Side-chain swaps in a minibinder against KLTH0H08756p

The target is KLTH0H08756p from Lachancea: MTKLRCPFAGCDSCIVSAEEGRKVVLPAEVYDKLRLALPSNQAPRSGEFSVFEDIWDFDNIGVSRQVPTEIEAAAENAQELRFTWKERPYTLGKLQKYLICADCDRGPLGIVCEILDAEGARETVNLLSLASVLA

The starting minibinder is: NVTERQMEIARRLLGLSPEQVAEMREILVEQLEGFGVEISEELLLEFFEEAARARPPPGSMREFRRWFRRQLFQFLKRHPGRLRYVNQ

The predicted pose of the binder on its target:
């Protein structure tokens, strides 16, 4: 099982074990809009995320208290992004919090957000950015 | 909610310096608010007692913050049904 780790220098935090069944793909514009950490400094062609319905499934994770004002503005534009999860269409909804490394406080490594299904039903999930962590 | 009394209990149980107490308070407030949870006074005391039984807190502030955040996350993860989820 591959462990996903904090990308930042001097940190060895194990965030979570990689799981094939959690992956979703968002449009690549999500990285600029949400200003997610990119250790390669290259925006990926697509935004791969792992979905966690339960934050307690992480091995170690932190959350931000506040979303910086400039990121709130960018997140508003991200709220119309669409993706497929469990073979059903969803739309990214309201950004609630950032996921950060618990050990070093750096990130963002992902988001806590609402997602909307085709019927408009809302649920909160945790999306870990796979481009923002190290395998 | 984290009180001065709870901080003094934690200070004594963990053997903390004044700087470590200040950092611990900040981490508790930040992470509990960030996770959107409240914990009872009883559960918080259990956390401090469990943290005190773990390895001694690291001396450096950087390692202390890392250690404490990890202790907190793992404790909450073990007790999801005892947390009050707020602001959902």
């Amino acid at each position: 099982m591959t462990k996903l780790r904090c990308p930042f220098a001097g940190c060895d935090s194990c965030i979570v074990s990689a799981e094939e069944g959690r992956k979703v793909v968002l449009p690549a514009e999500v990285y600029d809009k949400l200003r997610l950490a990119l250790p390669s400094n290259q925006a990926p062609r697509s935004g791969e995320f792992s979905v966690f319905e339960d934050i307690w499934d992480f091995d170690n994770i932190g959350v931000s208290r506040q979303v910086p004002t400039e990121i709130e503005a960018a997140a508003e534009n991200a709220q119309e992004l669409r993706f497929t999860w469990k073979e059903r269409p969803y739309t990214l909804g309201k950004l609630q919090k950032y996921l950060i490394c618990a050990d070093c406080d750096r990130g963002p490594l992902g988001i806590v957000c609402e997602i909307l299904d085709a019927e408009g039903a809302r649920e909160t999930v945790n999306l870990l950015s796979l481009a923002s962590v190290l395998a | 909610n984290v009180t001065e009394r709870q901080m003094e209990i934690a200070r004594r149980l963990l053997g903390l310096s004044p700087e470590q107490v200040a950092e611990m308070r900040e981490i508790l407030v930040e992470q509990l608010e960030g996770f959107g949870v409240e914990i009872s006074e009883e559960l918080l005391l259990e956390f401090f007692e469990e943290a005190a039984r773990a390895r001694p807190p690291p001396g450096s502030m950087r390692e202390f913050r890392r250690w404490f955040r990890r202790q907190l996350f793992q404790f909450l993860k073990r007790h999801p049904g005892r947390l009050r989820y707020v602001n959902q």

All structures and changes in binding described here come from computation, not from measurement.

1. Swapping binder Phe73 to Ile lowers predicted affinity relative to the reference, meaning the best design so far, here the starting one. Phe73, in helix 4, lies against target Trp56, Phe58, Asp59, Asn60 and Ile61, whereas Ile reaches only target Ala102. Binder Arg66 and Gln74 gain hydrogen bonds, but these apparently cannot replace the ring's broad contact. Phe73 stays.

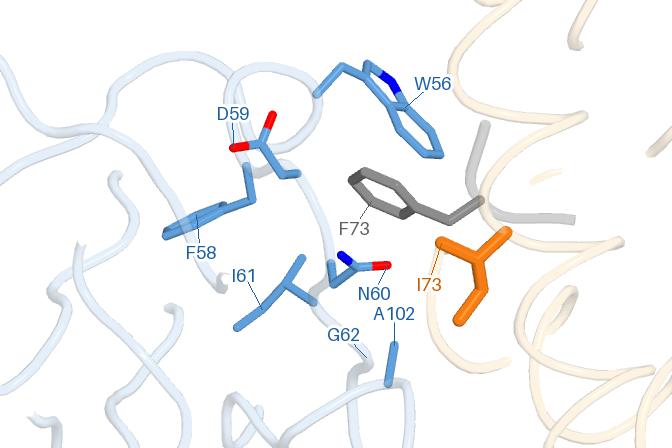
Phe73 to Ile, with the old side chain in gray, the new one in orange and target residues, including Trp56, Phe58, Ile61 and Ala102, in blue. Here and below, any dashes link polar atoms that lie close in one sampled model; the discussion ignores those that don't recur across predictions.

2. Glu26 to Arg leaves predicted affinity about the same. Neither side chain at this helix 2 position makes lasting contact with the target, which probably explains why reversing the charge matters little. The swap is not kept.

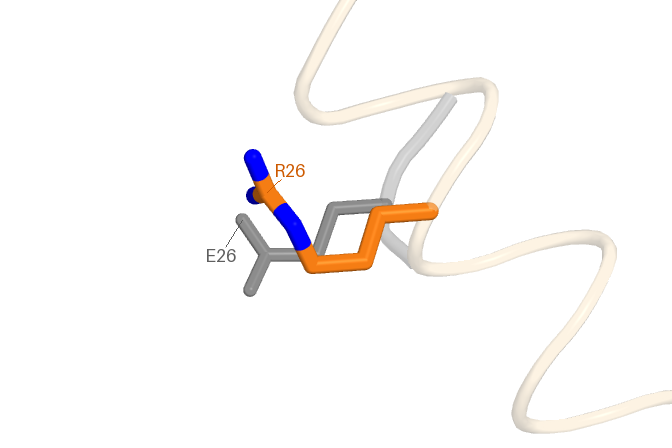
Glu26 to Arg, with no target residue near enough to be drawn.

3. The mutant combining Glu30 to Lys, Phe35 to Gln, Leu43 to Ser and Arg55 to Glu is far less likely to bind, by the model. In the reference, helix 2 sets Glu30 against target Arg65 and Phe35 against target Ile55, Trp56 and Val63; binder Leu43 and Arg55 make no stable contact. The mutant cannot be placed reliably on the target, so its contacts are unknown. Putting a polar amide on a hydrophobic patch may contribute, but no single swap can be blamed, and all are dropped.

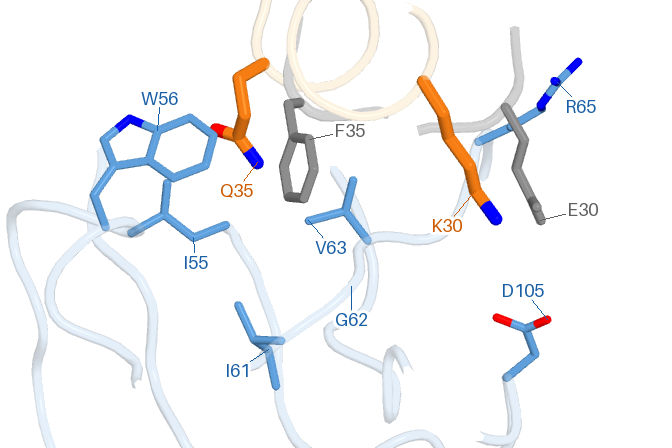
Phe35 to Gln and Glu30 to Lys, with target residues including Ile55, Trp56, Val63 and Arg65.

4. Together, Gln31 to Phe, Phe35 to His, Ser40 to Thr and Tyr85 to Arg are predicted to impair binding. Position 31, in helix 2, trades a hydrogen bond to the backbone of target Val63 for contact with target Trp56. His35 still meets target Ile55 and Val63 but leaves Trp56, which also loses its hydrogen bond with binder Tyr85. Loop position 40 stays out of contact. The losses around Trp56 may outweigh the gain, and the reference stands.

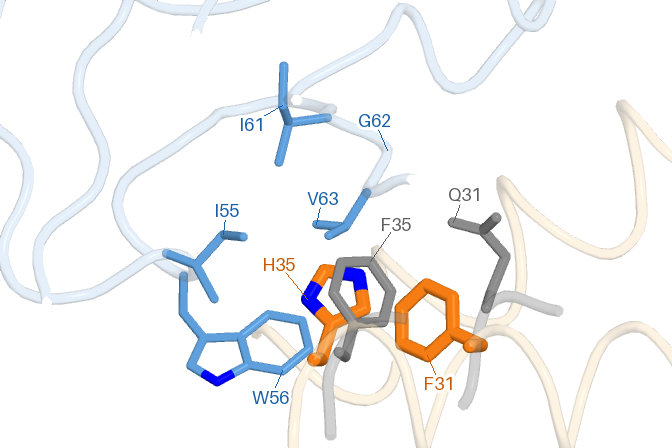
Phe35 to His and Gln31 to Phe, with target Ile55, Trp56, Ile61, Gly62 and Val63.

5. Gln31 to Phe alone gives a better predicted binder. The hydrogen bond to target Val63 disappears and the ring finds no lasting partner, so its own contacts do not explain the gain. Nearby, binder Glu33 settles against target Arg65, and the backbones of binder Glu33 and Gly34 form hydrogen bonds to target Lys97, suggesting that helix 2 is seated differently. This mutant becomes the reference, showing that an unfavorable group of swaps can hide a useful one.

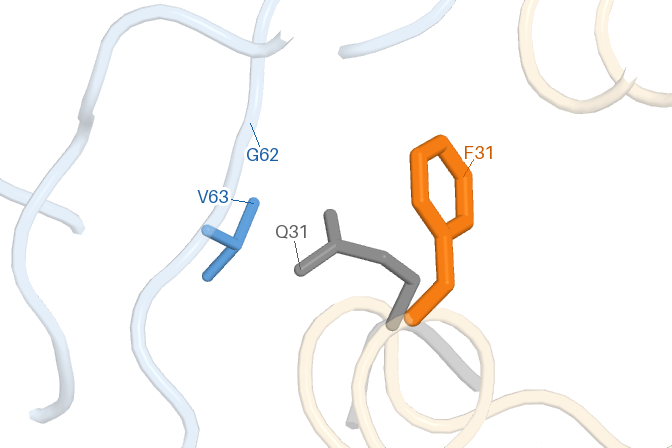
Gln31 to Phe, with target Gly62 and Val63.

6. With Gln71 to Glu, predicted binding is essentially unchanged. This helix 4 position does not engage the target as either amide or acid, so the added charge presumably has little to act on. Gln71 is retained.

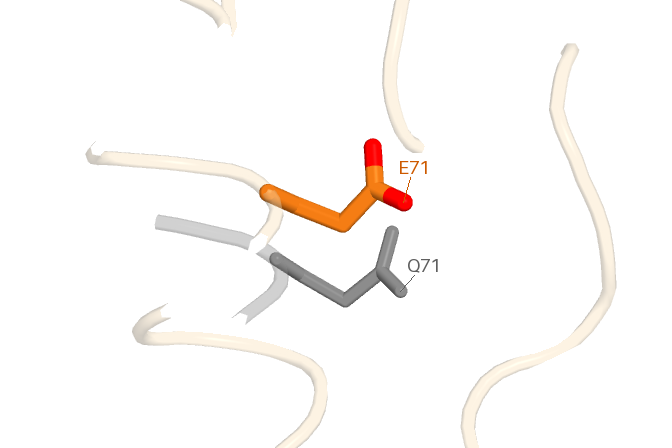
Gln71 to Glu, with no target residue close enough to show.

7. The Tyr85 to Arg mutant is inferior by the score. From its loop, Tyr85 forms a hydrogen bond with target Trp56, while Arg holds no steady contact. The flexible, charged side chain seems unable to stand in for a hydroxyl positioned by a rigid ring, and Tyr85 stays.

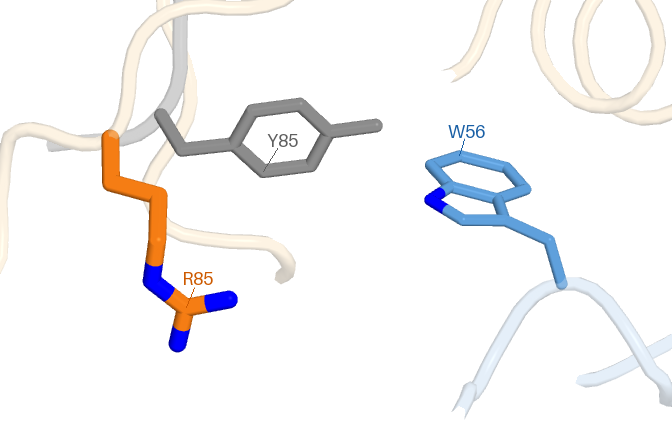
Tyr85 to Arg, with target Trp56.

8. For Phe35 to Ile, predicted affinity is lower. The reference ring spans target Ile55, Trp56, Ile61, Gly62 and Val63, but Ile touches only Ile55 and Trp56. Hydrophobic character alone appears insufficient, since the shorter, branched side chain leaves part of the patch uncovered. The swap is discarded.

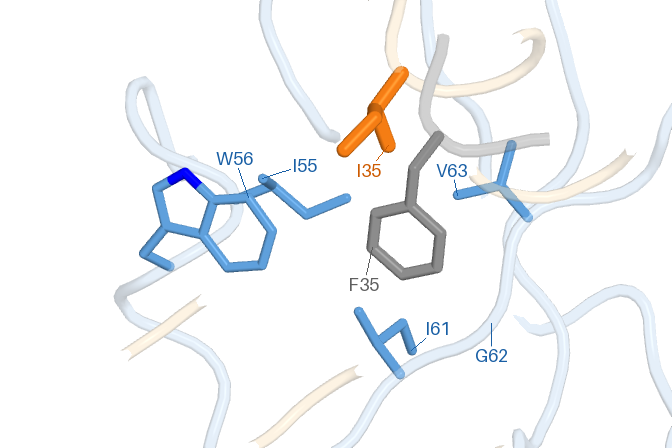
Phe35 to Ile, with target Ile55, Trp56, Ile61, Gly62 and Val63.

9. Combining Glu30 to Arg, Phe35 to Tyr, Leu83 to Lys and Tyr85 to Phe yields a poorer predicted binder. Arg30 brings positive charge against target Arg65, and binder Glu33 loses its packing there. Tyr35 covers much of the old patch and hydrogen-bonds to the backbone of target Ile61. Loop residues Lys83 and Phe85 rest on target Trp56, joined by binder Phe31, but the Tyr85 hydrogen bond is gone. Repulsion and that missing bond are plausible costs, though neither is isolated here. None of the swaps is kept.

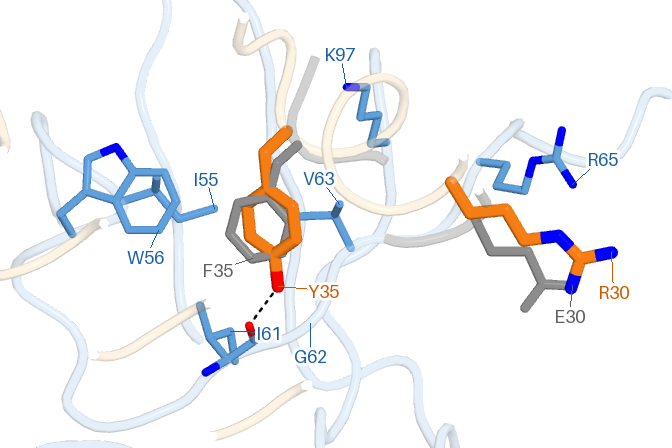
Phe35 to Tyr and Glu30 to Arg, with target residues including Trp56, Ile61, Val63 and Arg65.

10. His79 to Asn is predicted to improve binding. Neither residue at this helix 4 position steadily touches the target, but binder Arg69, in the same helix, gains close contact with target Asp103 and Asp105. The benefit is probably indirect, by a route the contacts do not reveal. Asn79 joins Phe31 in the reference.

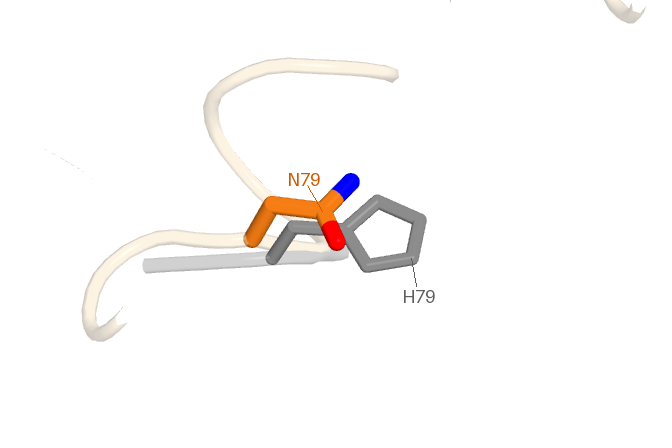
His79 to Asn, with no target residue within drawing range.

11. Glu30 to Arg, on its own, makes the design less likely to bind, by the model. Glu30 lies against target Arg65, albeit near the like charge of target Asp105. Arg30 loses that packing and leaves its positive charge near Arg65, which is probably repulsive. Binder Arg69 also shifts its hydrogen bond from the backbone of target Ala102 to that of Asp103 and no longer presses on Asp105. The reference is unchanged.

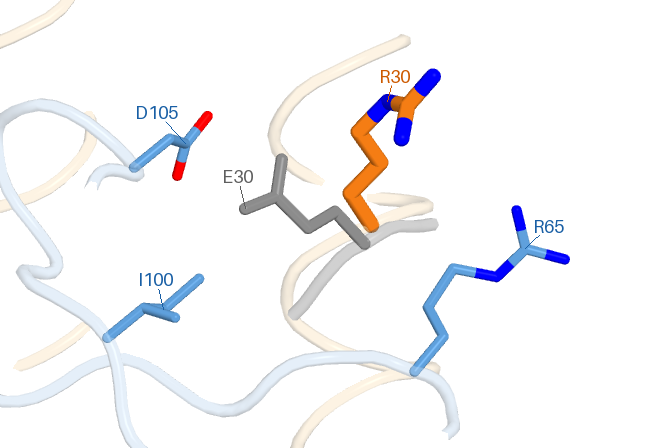
Glu30 to Arg, with target Arg65, Ile100 and Asp105.

12. Swapping Glu33 to Leu lowers predicted affinity. Leu still leans on target Arg65 from helix 2 but cannot form the glutamate's salt bridge to it. The backbone hydrogen bond to target Lys97 is also lost, as is the bond from binder Arg69 to target Ala102. Negative charge seems to matter here beyond simple packing, and Glu33 is retained.

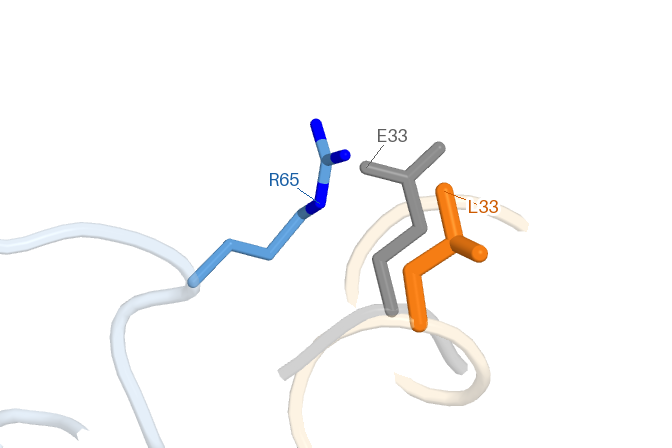
Glu33 to Leu, with target Arg65.

13. The mutant carrying Glu30 to Phe, Glu33 to Leu, Phe35 to Tyr and Phe73 to Met is far inferior by the score. Position 30 moves from target Arg65 to Ile100, and Leu33 forfeits the salt bridge to Arg65. Tyr35 bonds to the backbone of target Ile61 but leaves Ile55, while Met73 keeps the old ring's contacts except target Ile61. Removing both acids beside Arg65 while disturbing both ring sites may compound the cost. The set is dropped.

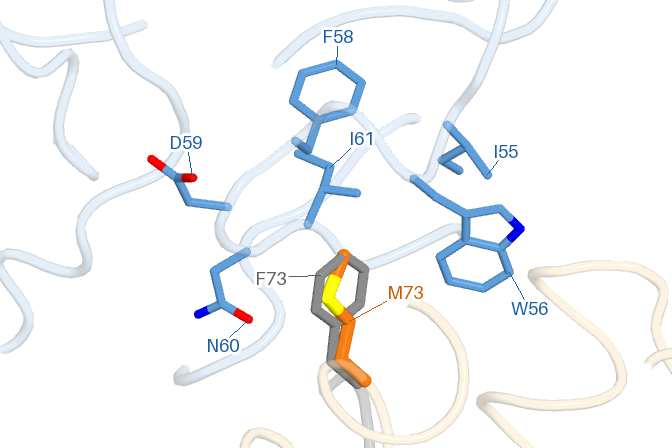
Phe73 to Met, with target Ile55, Trp56, Phe58, Asp59, Asn60 and Ile61.

14. Phe35 to Val is predicted to impair binding. Like Ile, Val holds target Ile55 and Trp56 but falls short of Ile61 and Val63, again suggesting that reach matters. Binder Phe31 picks up contact with target Trp56, while binder Arg69 loses its packing against target Asp103 and Asp105. Phe35 remains.

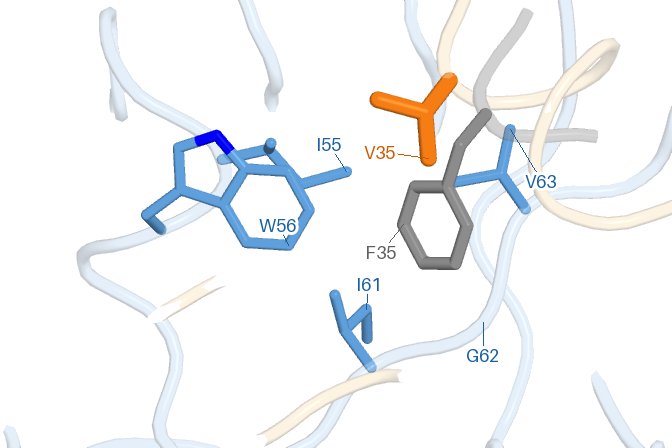
Phe35 to Val, with target Ile55, Trp56, Ile61, Gly62 and Val63.

15. With Glu26 to Asp, Val29 to Ala, Glu30 to Ile and Phe35 to Ala, all in helix 2, predicted affinity is much lower. Asp26 stays out of contact, Ala29 loses a glancing touch on target Arg65, and Ile30 meets Arg65 without a complementary charge. Ala35 only grazes target Ile55. Although binder Phe31 moves onto target Ile55 and Trp56, the backbone bonds to target Lys97 vanish. Losing the Phe35 ring is a likely contributor, given the Ile and Val mutants, but its share is unknown. The reference stands.

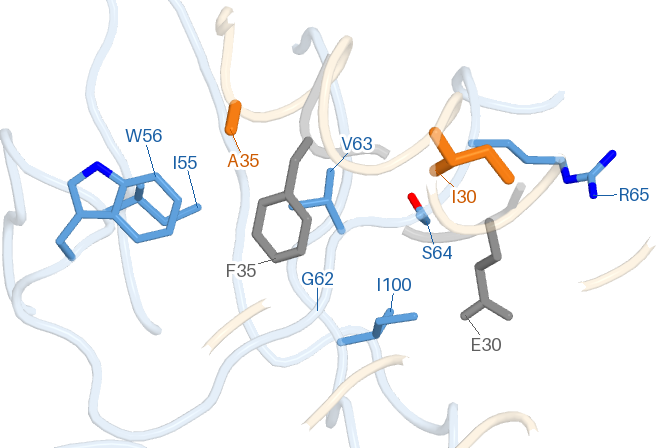
Phe35 to Ala and Glu30 to Ile, with target residues including Ile55, Trp56, Val63 and Arg65.

16. Ile9 to Val, Glu30 to Arg, Arg62 to Lys and Pro80 to Ser together give a mutant that is superior by the score. Arg30 lies against target Arg65 despite their like charges, and now forms a salt bridge with target Asp105 that is absent in mutants 9 and 11. Positions 9, in helix 1, and 62, in helix 4, have no lasting target contact, and loop residue Ser80 touches target Trp56 as Pro does. Binder Arg66, Arg69 and Leu83 lose some packing. The new bridge may offset the repulsion, but Arg30 alone is unfavorable, so the gain belongs to the combination. All four swaps enter the reference.

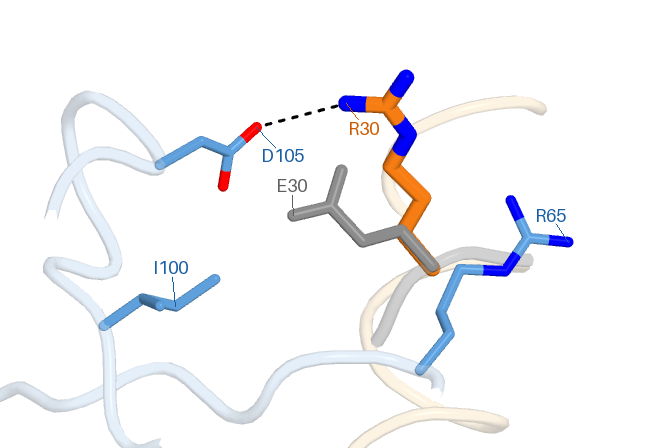
Glu30 to Arg, shown with target Arg65, Ile100 and Asp105.

17. Phe31 to Met makes a poorer predicted binder. In this reference the ring rests on target Ala102, whereas Met finds no stable partner. Binder Arg69 loses its hydrogen bond to the Ala102 backbone, and both it and Arg70 lose packing against target Asp103, although binder Arg66 gains some. The rigid ring may help seat the neighboring parts of the interface, as the comparison with Gln also suggests. Phe31 is kept.

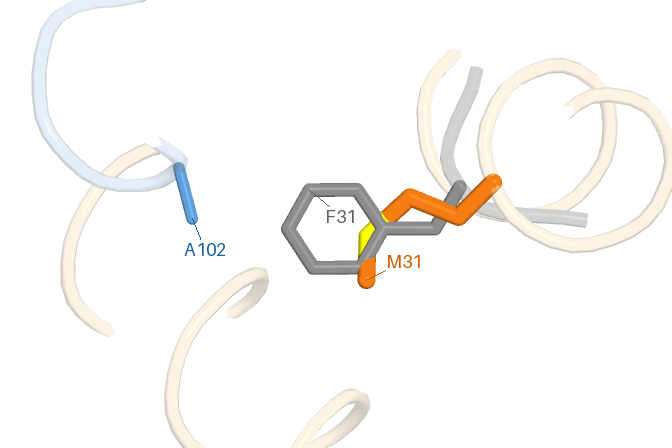
Phe31 to Met, with target Ala102.

18. The combination of Glu33 to Arg, Gly34 to Tyr, Phe35 to Tyr and Arg70 to Leu is predicted to impair binding severely. Arg33 replaces a salt bridge to target Arg65 with a like-charge pairing, and Leu70, in helix 4, gives up the bridge to target Asp103 for contact with Asn60. Tyr34 keeps its backbone bond to target Lys97 and adds contact with Val63 and Arg65, while Tyr35 exchanges packing on target Ile61 for a bond to its backbone. The broken charge pairs are a plausible cause, though not separated from the other changes. The swaps are not adopted.

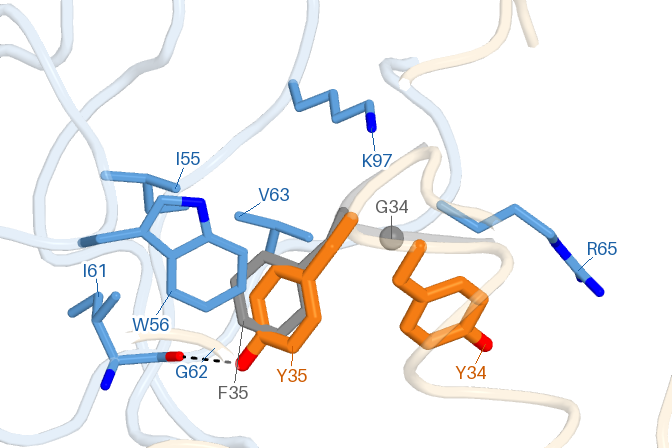
Phe35 to Tyr and Gly34 to Tyr, with target residues including Trp56, Ile61, Val63, Arg65 and Lys97.

The best design overall is mutant 16, a far better predicted binder than the starting design, with a confidently modelled interface. It carries Ile9 to Val, Glu30 to Arg, Gln31 to Phe, Arg62 to Lys, His79 to Asn and Pro80 to Ser.

Its sequence is: NVTERQMEVARRLLGLSPEQVAEMREILVRFLEGFGVEISEELLLEFFEEAARARPPPGSMKEFRRWFRRQLFQFLKRNSGRLRYVNQ

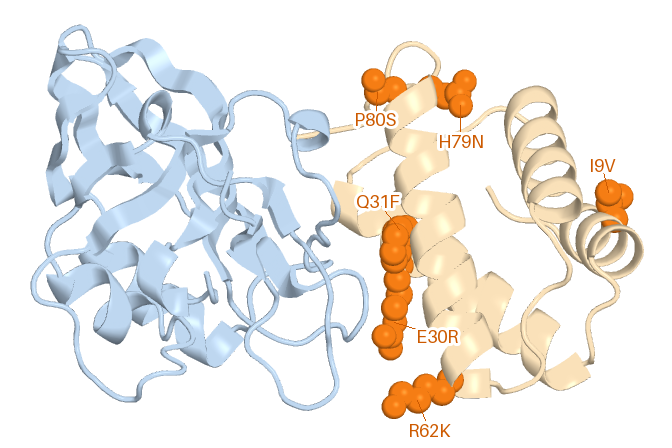
The whole final complex, with the target in pale blue, the binder in pale orange and side chains that differ from the start as orange spheres.

Against this target, the predictions favor aromatic side chains around target Trp56, flanked by complementary charges. Binder Phe35 covers target Ile55, Trp56, Ile61 and Val63, binder Phe73 covers Trp56 and the Phe58 to Ile61 loop, and binder Tyr85 supplies a hydrogen bond to Trp56. Phe is also preferred to Gln or Met at binder position 31, perhaps for indirect reasons. Binder Gln74, Leu76 and Lys77 add contacts in this region but are not varied.

Among the charges, the predictions favor an acid at binder position 33, facing target Arg65. Binder Arg66, Arg69 and Arg70 pair with the acidic loop holding target Asp103 and Asp105, although none is tested alone. Binder Arg30 is favored only in the combination where it bridges to Asp105, and binder Asn79 helps without a direct contact. The swaps to avoid, by the model, are smaller aliphatic residues at binder positions 35 and 73, Arg at 85, loss of the acid at 33, and positive charge placed beside target Arg65 without an acidic partner.